# Side-chain changes at a minibinder interface with a chromate resistance protein

Target, a chromate resistance protein from a Chloroflexota bacterium (possibly a single domain): MKWMTKSGLKVGRIGCAWLIARYIDHQPQFVFCDEADMPAEALRRGAILFHIDGSEYTREGTESSFEVLLRKSNLTKNPALVLLSHIVGTADVKTSPHQRPEGAGLRALCDGLGWRYPDDDNQIIVEGFSYYDSFYQWCERQVALGRN

Starting minibinder, 87 residues: SFSAKDVVFILSEDEDGNLVISIEVKSNIDPELAKKFQKRVAKFLEETGFGEIWKSSDPKSKEKLIERLRRALILLFRLFLKEEKKQ

Predicted structure:
Amino acid sequence: MKWMTKSGLKVGRIGCAWLIARYIDHQPQFVFCDEADMPAEALRRGAILFHIDGSEYTREGTESSFEVLLRKSNLTKNPALVLLSHIVGTADVKTSPHQRPEGAGLRALCDGLGWRYPDDDNQIIVEGFSYYDSFYQWCERQVALGRN
Amino acid sequence: SFSAKDVVFILSEDEDGNLVISIEVKSNIDPELAKKFQKRVAKFLEETGFGEIWKSSDPKSKEKLIERLRRALILLFRLFLKEEKKQ
């Protein structure tokens, strides 16, 4: 399926794309475009919107777009994904109630990735998915040790 | 259905099969803002050529085009509101 969000990817949109690719849609096609172009691109491509104003899969109150996507996709039964969602929520939403210390680090890595590839969101996804794969594995270990 | 709480888009066809979009505002939105947005929608349809795509499409294809148009109009409205707040 086609999925679209704003270009210039940061921690939240990288995380949502990762969650889609690993748990929601096994053959995703991602479209990244500037906000001014999004109405025309949505019309042309027929993509599902995520992490953008007007989407079903966007920030709700203190829940980040990642947390909303996780909940609406019925993935909250996985405690490692829930822990990861608290980390992403902390990184993406200033008013997040979770306040995970790992959030600042994840945000810094994703900001750095954006500066390495300022005009190549597809490359950001390739490398950013590796960050999220590793962080998910860390979350599984924390859950197994009762540290979630 | 359109998910914008303050705005409802009504899609219809005229006698010639041209797409007609009416905008209903459910809240205390300024009538001049609604009028401006109506013009913005008309410009958007002209710029994208969507009216011609709609008119040349069969009924089954039109069902898919409605969902695309709904998503596009929600995005256009939110972009329009951001632009109006900056002025």
């Amino acid at each position: 399926m086609k999925w679209m969000t704003k270009s210039g990817l940061k921690v939240g949109r990288i995380g949502c794309a990762w969650l889609i690719a690993r748990y929601i849609d096994h053959q995703p096609q991602f479209v990244f475009c500037d906000e001014a172009d999004m109405p025309a691109e949505a019309l042309r491509r027929g993509a599902i919107l995520f992490h953008i104003d007007g989407s079903e899969y966007t920030r709700e109150g203190t829940e980040s777009s990642f947390e909303v996507l996780l909940r609406k996709s019925n993935l909250t039964k996985n405690p490692a994904l829930v822990l990861l969602s608290h980390i992403v929520g902390t990184a993406d939403v200033k008013t997040s109630p979770h306040q995970r210390p790992e959030g600042a680090g994840l945000r810094a890595l994703c900001d750095g990735l954006g500066w390495r590839y300022p005009d190549d969101d597809n490359q950001i996804i390739v490398e950013g998915f590796s960050y999220y794969d590793s962080f998910y594995q860390w979350c599984e270990r924390q859950v197994a040790l009762g540290r979630n | 259905s359109f998910s914008a709480k303050d705005v409802v888009f009504i899609l219809s066809e005229d006698e010639d099969g041209n797409l007609v979009i009416s905008i209903e505002v459910k809240s205390n939105i300024d009538p001049e803002l609604a009028k401006k947005f109506q013009k913005r929608v008309a410009k958007f349809l002209e710029e994208t050529g969507f009216g011609e795509i709609w008119k040349s499409s069969d009924p089954k294809s039109k069902e898919k085009l409605i969902e695309r148009l709904r998503r596009a109009l929600i995005l256009l409205f939110r972009l329009f509101l951001k632009e109006e707040k900056k002025q």

The site on the target comprised a helical stretch bearing Glu35, Ala36, Pro39, Ala40 and Leu43, and a loop region including Leu49, Ile52, Asp53 and Gly54. The binder's third helix lay across both, while Phe44 and Thr48 of its first helix and Phe50 of its second met the target's helix.

Every structure and binding outcome reported here was computed, not measured. Each candidate was built from and compared with the reference, the best design at that point. Changes are numbered on the binder.

## Contacts with Leu43 and the target loop

Phe50→Val/Arg78→Lys left predicted binding about the same, and the starting design remained the reference. Valine still touched target Leu43, and lysine lay against target Asp53 as arginine had. Neither contact appeared to require the larger original side chain.

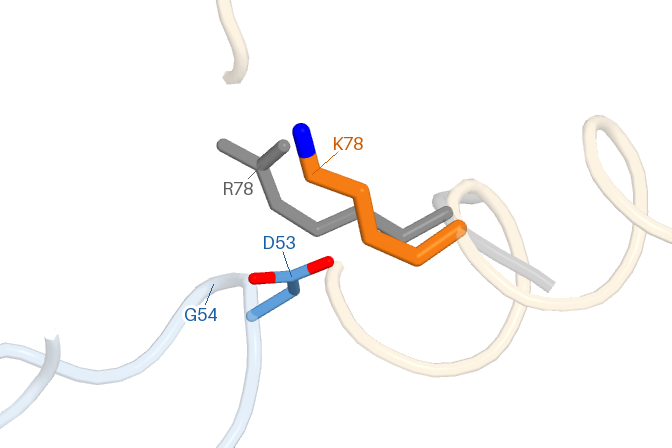
Arg78→Lys beside target Asp53 and Gly54, with the old side chain in gray, the new one in orange and target residues in blue. Each close-up shows one of several predicted models, with close polar atoms joined by dashes; the description keeps to bonds found in a majority of the models.

Arg68→Gly/Leu69→Tyr was strongly disfavored by the calculation. Arg68 had rested on target Leu43 and Gly46 and hydrogen-bonded to the Arg44 backbone, whereas glycine only grazed Leu43. Tyr69 still reached Leu43, but binder Phe44 lost it, and binder Arg71 lost its hydrogen bond to the target's Ala47 backbone. Glycine may have loosened the third helix, or the bulky tyrosine may have displaced its neighbors.

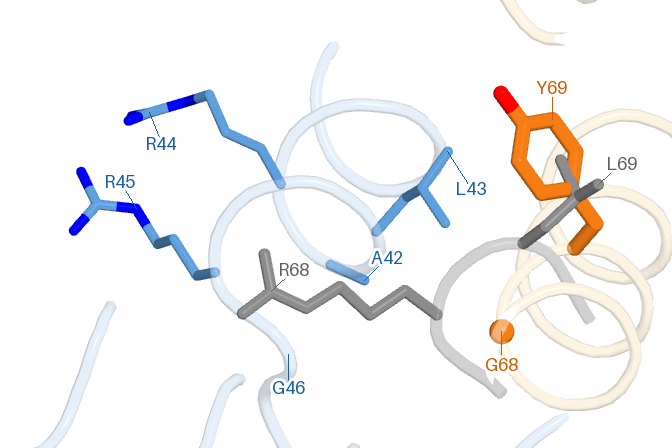
Arg68→Gly/Leu69→Tyr near target Leu43, Arg44 and Gly46.

With Ile74→Ser/Leu75→Val, the modelled interface improved, and this candidate became the reference. Ile74 had simply leaned on target Gly54, while serine hydrogen-bonded to its exposed backbone. Val75 kept leucine's contacts with target Pro39, Leu49 and Ile52, giving up Met38 and adding Gly54. Binder Leu79 moved from target Ala36 to Glu35 and Pro39. The smaller pair plausibly let the helix sit closer, although neither change was tested alone.

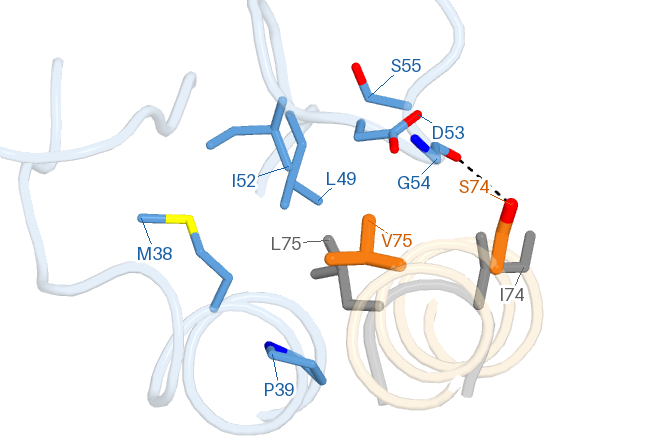
Ile74→Ser/Leu75→Val among target Met38, Pro39, Leu49, Ile52 and Gly54.

## The first helix against Ala40 and Leu43

Thr48→Met/Lys82→Asn made little difference to predicted binding and was not carried forward. Methionine kept threonine's contacts with target Ala40 and Leu43 and extended to Arg44. Asn82 lost the lysine's salt bridge to target Glu35 and found no steady partner. Either that bridge contributed little or the added packing offset its loss.

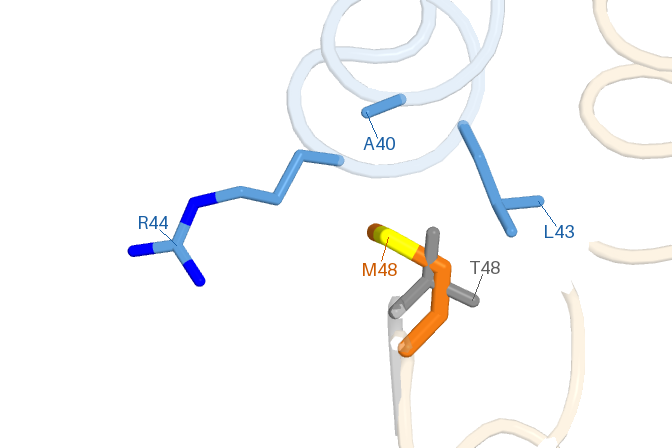
Thr48→Met beside target Ala40, Leu43 and Arg44.

Predicted binding was much weaker for Phe44→His/Arg78→Lys. Phe44 had covered target Pro39, Ala40 and Leu43. Histidine hydrogen-bonded to the Ala40 backbone but no longer reached Leu43. Lys78 stayed against target Asp53 and Gly54 without the salt bridge that arginine made to Asp53 in this reference. Because lysine had been tolerated in the first candidate, the polar ring on a nonpolar patch was the likelier cause.

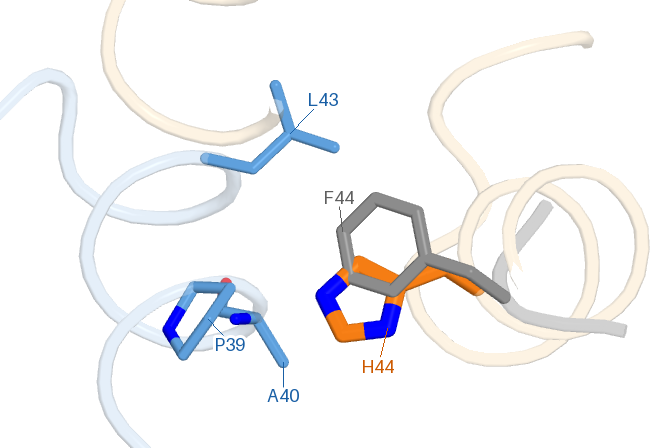
Phe44→His over target Pro39, Ala40 and Leu43.

Thr48→Asn/Leu69→Lys was expected to be a far weaker binder. Both original residues had touched target Leu43, and Thr48 also met Ala40. The candidate could not be placed reliably on the target, so its contacts were unknown. An amide and a charged group were presumably poor partners for leucine's hydrocarbon surface.

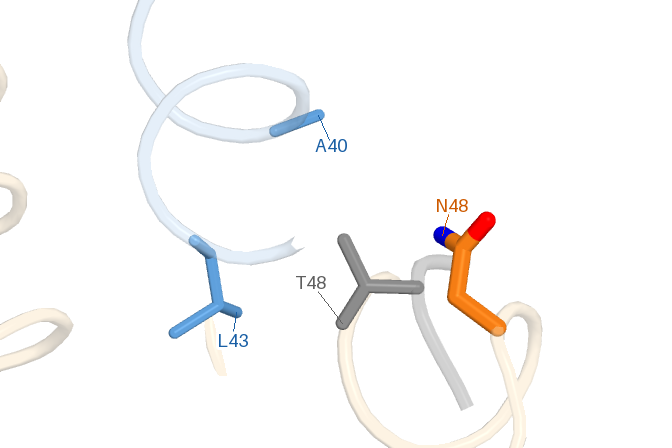
Thr48→Asn near target Ala40 and Leu43, with the candidate superimposed on the reference pose.

## The patch formed by Pro39, Leu49 and Ile52

The calculation heavily disfavored Val75→Lys/Leu76→Phe, which likewise yielded no dependable binding arrangement. In the reference, Val75 sat among target Pro39, Leu49, Ile52 and Gly54, with Leu76 also on Pro39. Burying a charge there would probably be costly, and a large ring alongside may have added crowding.

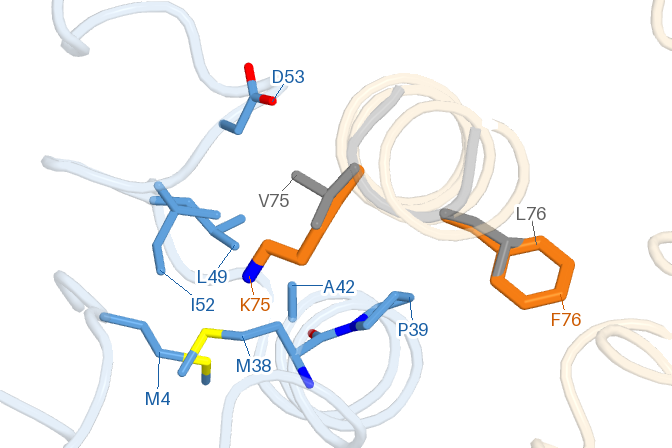
Val75→Lys/Leu76→Phe near target Pro39, Leu49 and Ile52, with the candidate superimposed on the reference pose.

Val75→Ala/Leu76→Gln was predicted to weaken binding greatly. Alanine retained target Pro39 and Gly54 but fell short of Leu49 and Ile52, and glutamine only brushed Asp37 and Pro39. Binder Leu69 and Ala72 lost contacts with the target helix, while Arg78 slid from target Asp53 toward Ser55 and Glu56. Thinner nonpolar packing had apparently allowed the binder to shift.

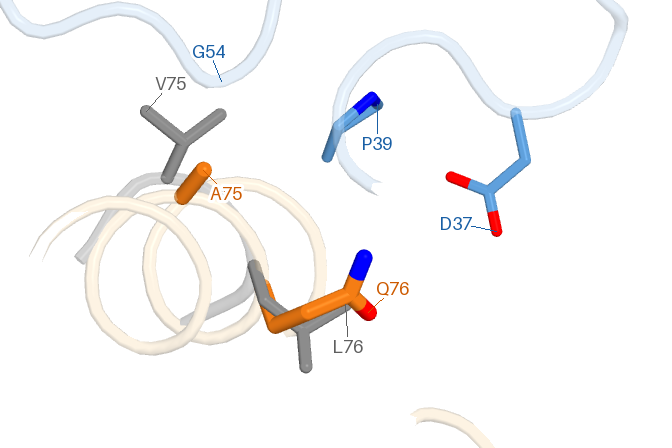
Val75→Ala/Leu76→Gln near target Asp37, Pro39 and Gly54, with the reference binder superimposed on the candidate's pose.

The modelled interface deteriorated sharply with Phe44→Tyr/Ser74→Lys. Tyrosine kept phenylalanine's contacts and added a hydrogen bond to the target's Pro39 backbone, but binder Ala72 and Val75 both lost Pro39. Lys74 scarcely reached target Gly54, forfeiting serine's hydrogen bond. The added hydroxyl, the long lysine or both may have pushed the third helix out of position.

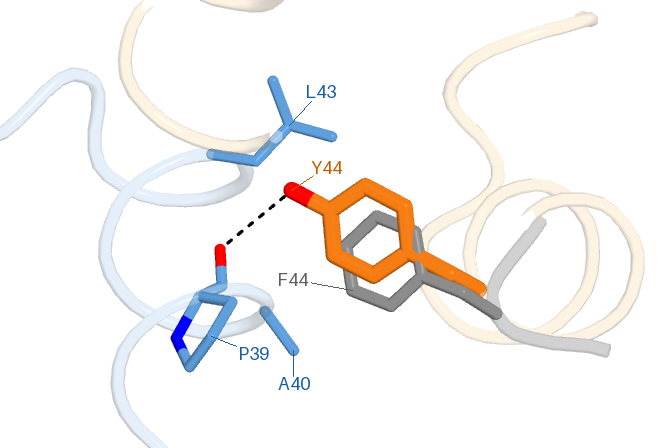
Phe44→Tyr against target Pro39, Ala40 and Leu43.

Glu32→Asn/Phe44→Leu gave essentially unchanged predicted binding, so the reference was kept. Position 32 had no steady target contact in either form. Leucine covered target Pro39, Ala40 and Leu43 as phenylalanine had. Taken with the histidine and tyrosine candidates, this suggested that position 44 needed nonpolar character more than an aromatic ring.

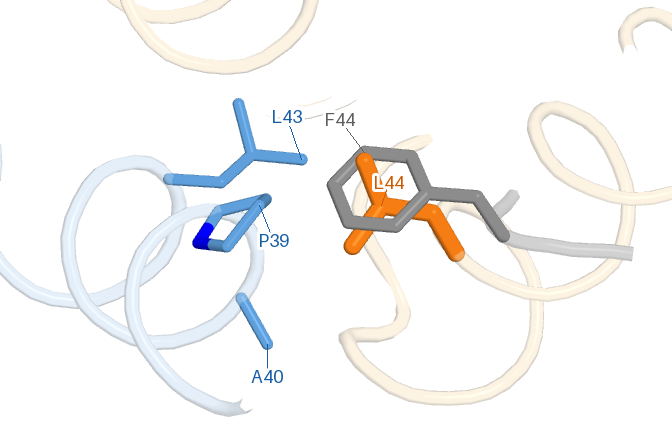
Phe44→Leu against target Pro39, Ala40 and Leu43.

## The third helix along the loop

Predicted binding was stronger with Arg68→Gln/Arg78→Met, which became the new reference. Arg68 had hydrogen-bonded to the backbone of target Leu43 and Arg44, whereas glutamine only skimmed Leu43 and Gly46. Met78 lay against target Asp53 but lost arginine's salt bridge and its contact with Gly54. Binder Val75 gained target Ser55, and Ala72 lost Leu43. These mostly reduced contacts did not explain the gain. They did suggest that the earlier glycine candidate had suffered from more than the loss of Arg68's hydrogen bond.

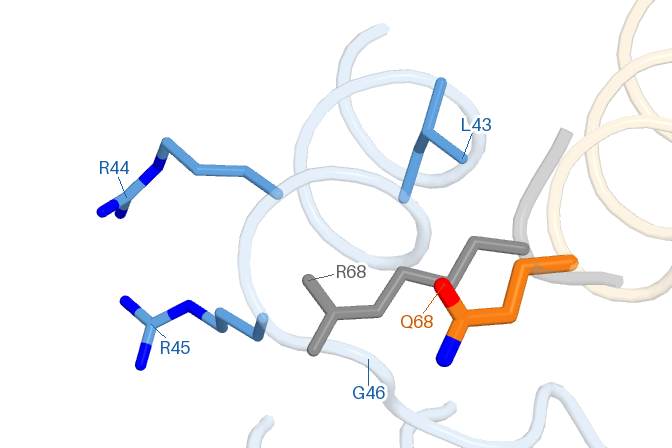
Arg68→Gln beside target Leu43, Arg44, Arg45 and Gly46.

Arg71→Phe/Ser74→Thr was markedly disfavored by the calculation. Arg71 had been only in marginal contact with target Glu56, and phenylalanine settled instead on Ala47, Ile48 and Leu49. Thr74 touched target Ser55 in place of serine's hydrogen bond to Gly54, and binder Val75 lost Ile52 and Gly54. The new aromatic packing seemed to come at the expense of the fit against the loop.

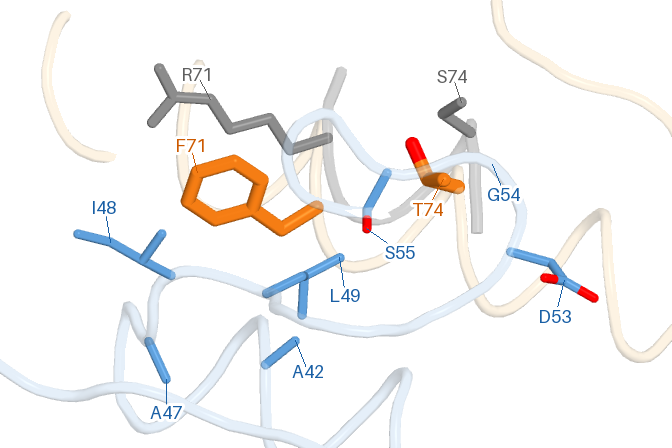
Arg71→Phe/Ser74→Thr along target Ala47, Ile48, Leu49, Gly54 and Ser55.

Glu47→Asp/Arg71→Phe was also expected to bind far more weakly, and no reliable pose emerged. Glu47 had made no steady target contact, and Arg71 very little. Phenylalanine at position 71 was common to this candidate and the previous one, making it the main suspect, though aspartate could also have destabilized the first helix.

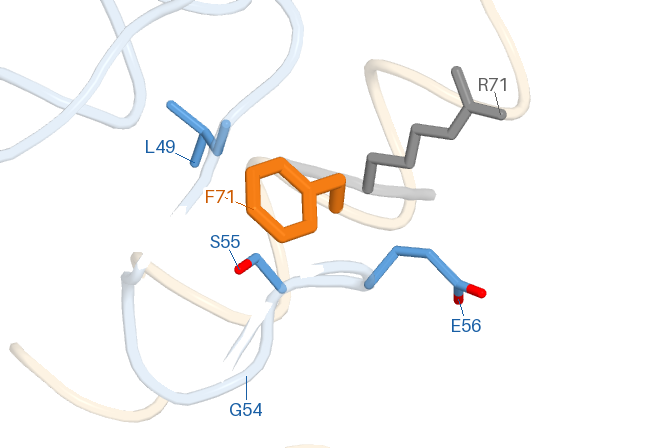
Arg71→Phe near target Leu49, Gly54, Ser55 and Glu56.

## Contacts with Glu35, Asp53 and Pro39

Ala4→Val/Leu79→Val was predicted to weaken binding. Ala4, in a binder loop, had touched target Gly54, which valine did not do consistently. The shorter Val79 kept target Glu35 but lost Pro39. Binder Ser74 also lost its hydrogen bond to Gly54, and a new salt bridge from binder Lys82 to target Asp53 evidently did not compensate.

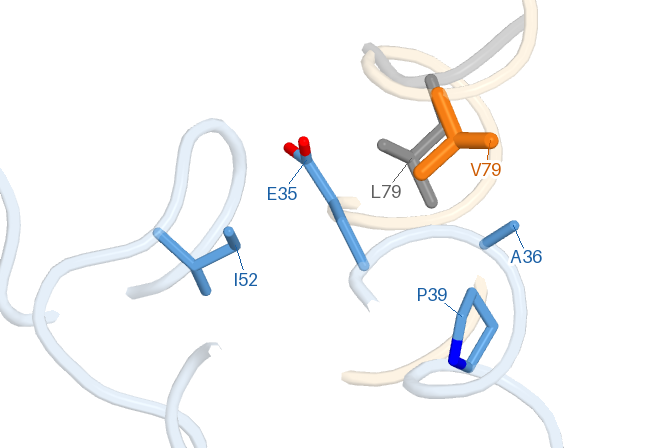
Leu79→Val near target Glu35, Ala36, Pro39 and Ile52.

With Val75→Ala/Lys82→Thr, the modelled interface deteriorated substantially. Of valine's partners on the target, alanine kept only Pro39, and Thr82 lost the salt bridge to Glu35. Binder Ser74 again lost its bond to target Gly54. Since losing the Glu35 bridge had been tolerated earlier, and both alanine candidates lost Leu49 and Ile52, underfilling at position 75 was the more probable cause.

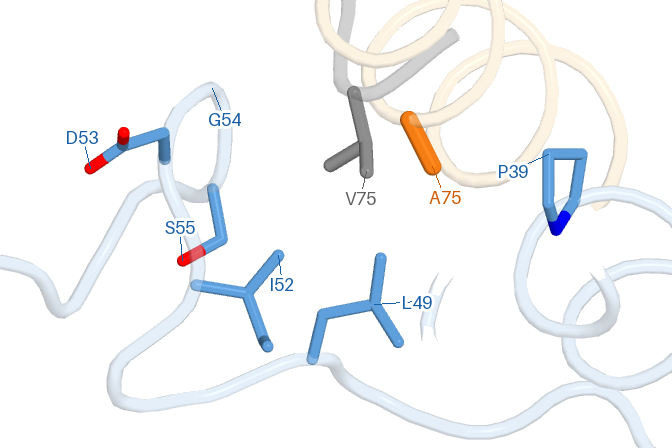
Val75→Ala among target Pro39, Leu49, Ile52, Gly54 and Ser55.

The calculation disfavored Phe2→Tyr/Met78→Arg. Position 2 had no steady target contact before or after. Arginine kept methionine's packing on target Asp53 and restored the salt bridge, so the contacts did not account for the decline. The result was consistent with a preference for methionine, perhaps because an exposed ion pair gains little over hydration, but an effect of Tyr2 could not be excluded.

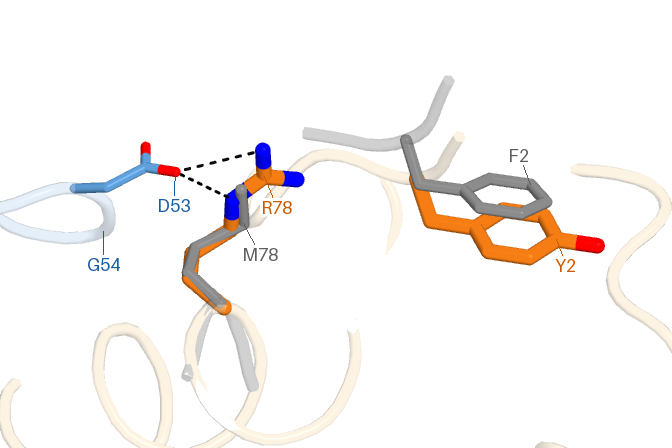
Phe2→Tyr/Met78→Arg, with target Asp53 and Gly54.

Predicted binding was far weaker for Ala72→Met/Leu76→Ile. Both positions still touched target Pro39, and methionine reached further to Ala42 and Leu49. However, binder Leu69 lost target Leu43, and Val75 lost Pro39. The longer methionine may have wedged the surfaces apart, with a possible contribution from isoleucine's different branching.

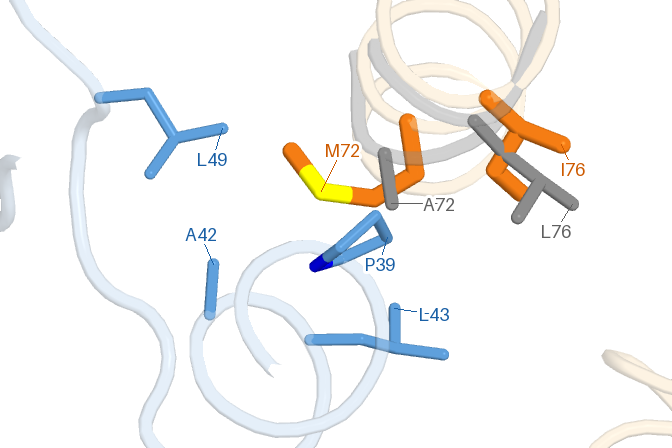
Ala72→Met/Leu76→Ile near target Pro39, Ala42, Leu43 and Leu49.

## The resulting interface

The best design carried Arg68→Gln/Ile74→Ser/Leu75→Val/Arg78→Met. It was expected to be a stronger binder than the starting design, and its interface was modelled with confidence.

Final minibinder: SFSAKDVVFILSEDEDGNLVISIEVKSNIDPELAKKFQKRVAKFLEETGFGEIWKSSDPKSKEKLIEQLRRALSVLFMLFLKEEKKQ

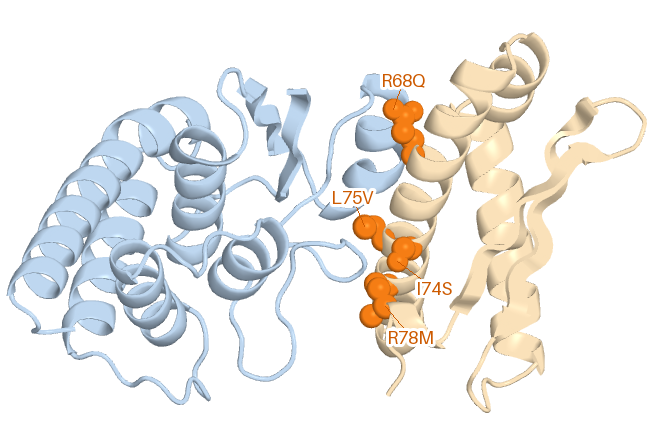
The final complex, with the target in pale blue, the binder in pale orange and side chains that differ from the start as orange spheres.

Because changes came in pairs, preferences at single positions remain inferences. Overall, the predictions favored a close, nonpolar fit over target Pro39, Ala40, Leu43, Leu49 and Ile52. On the binder, this meant valine at the central position 75, alanine at 72, leucines at 69, 76 and 79, and phenylalanine or leucine at 44. Position 48 accepted threonine or methionine, and position 50 phenylalanine or valine.

At the target loop, the predictions favored a small hydrogen-bonding serine at binder position 74 for the Gly54 backbone. Uncharged Gln68 and Met78 were favored together at the margins, where salt bridges to target Asp53 and Glu35 appeared dispensable.

The changes to avoid, on these predictions, were polar or charged side chains on the nonpolar patch, alanine at 75, shortening at 79, glycine at 68, a ring at 69 or 71, and added bulk at 72 or 74. New contacts were generally not favored when they came with a loss of packing around target Pro39 or of the hydrogen bond to Gly54.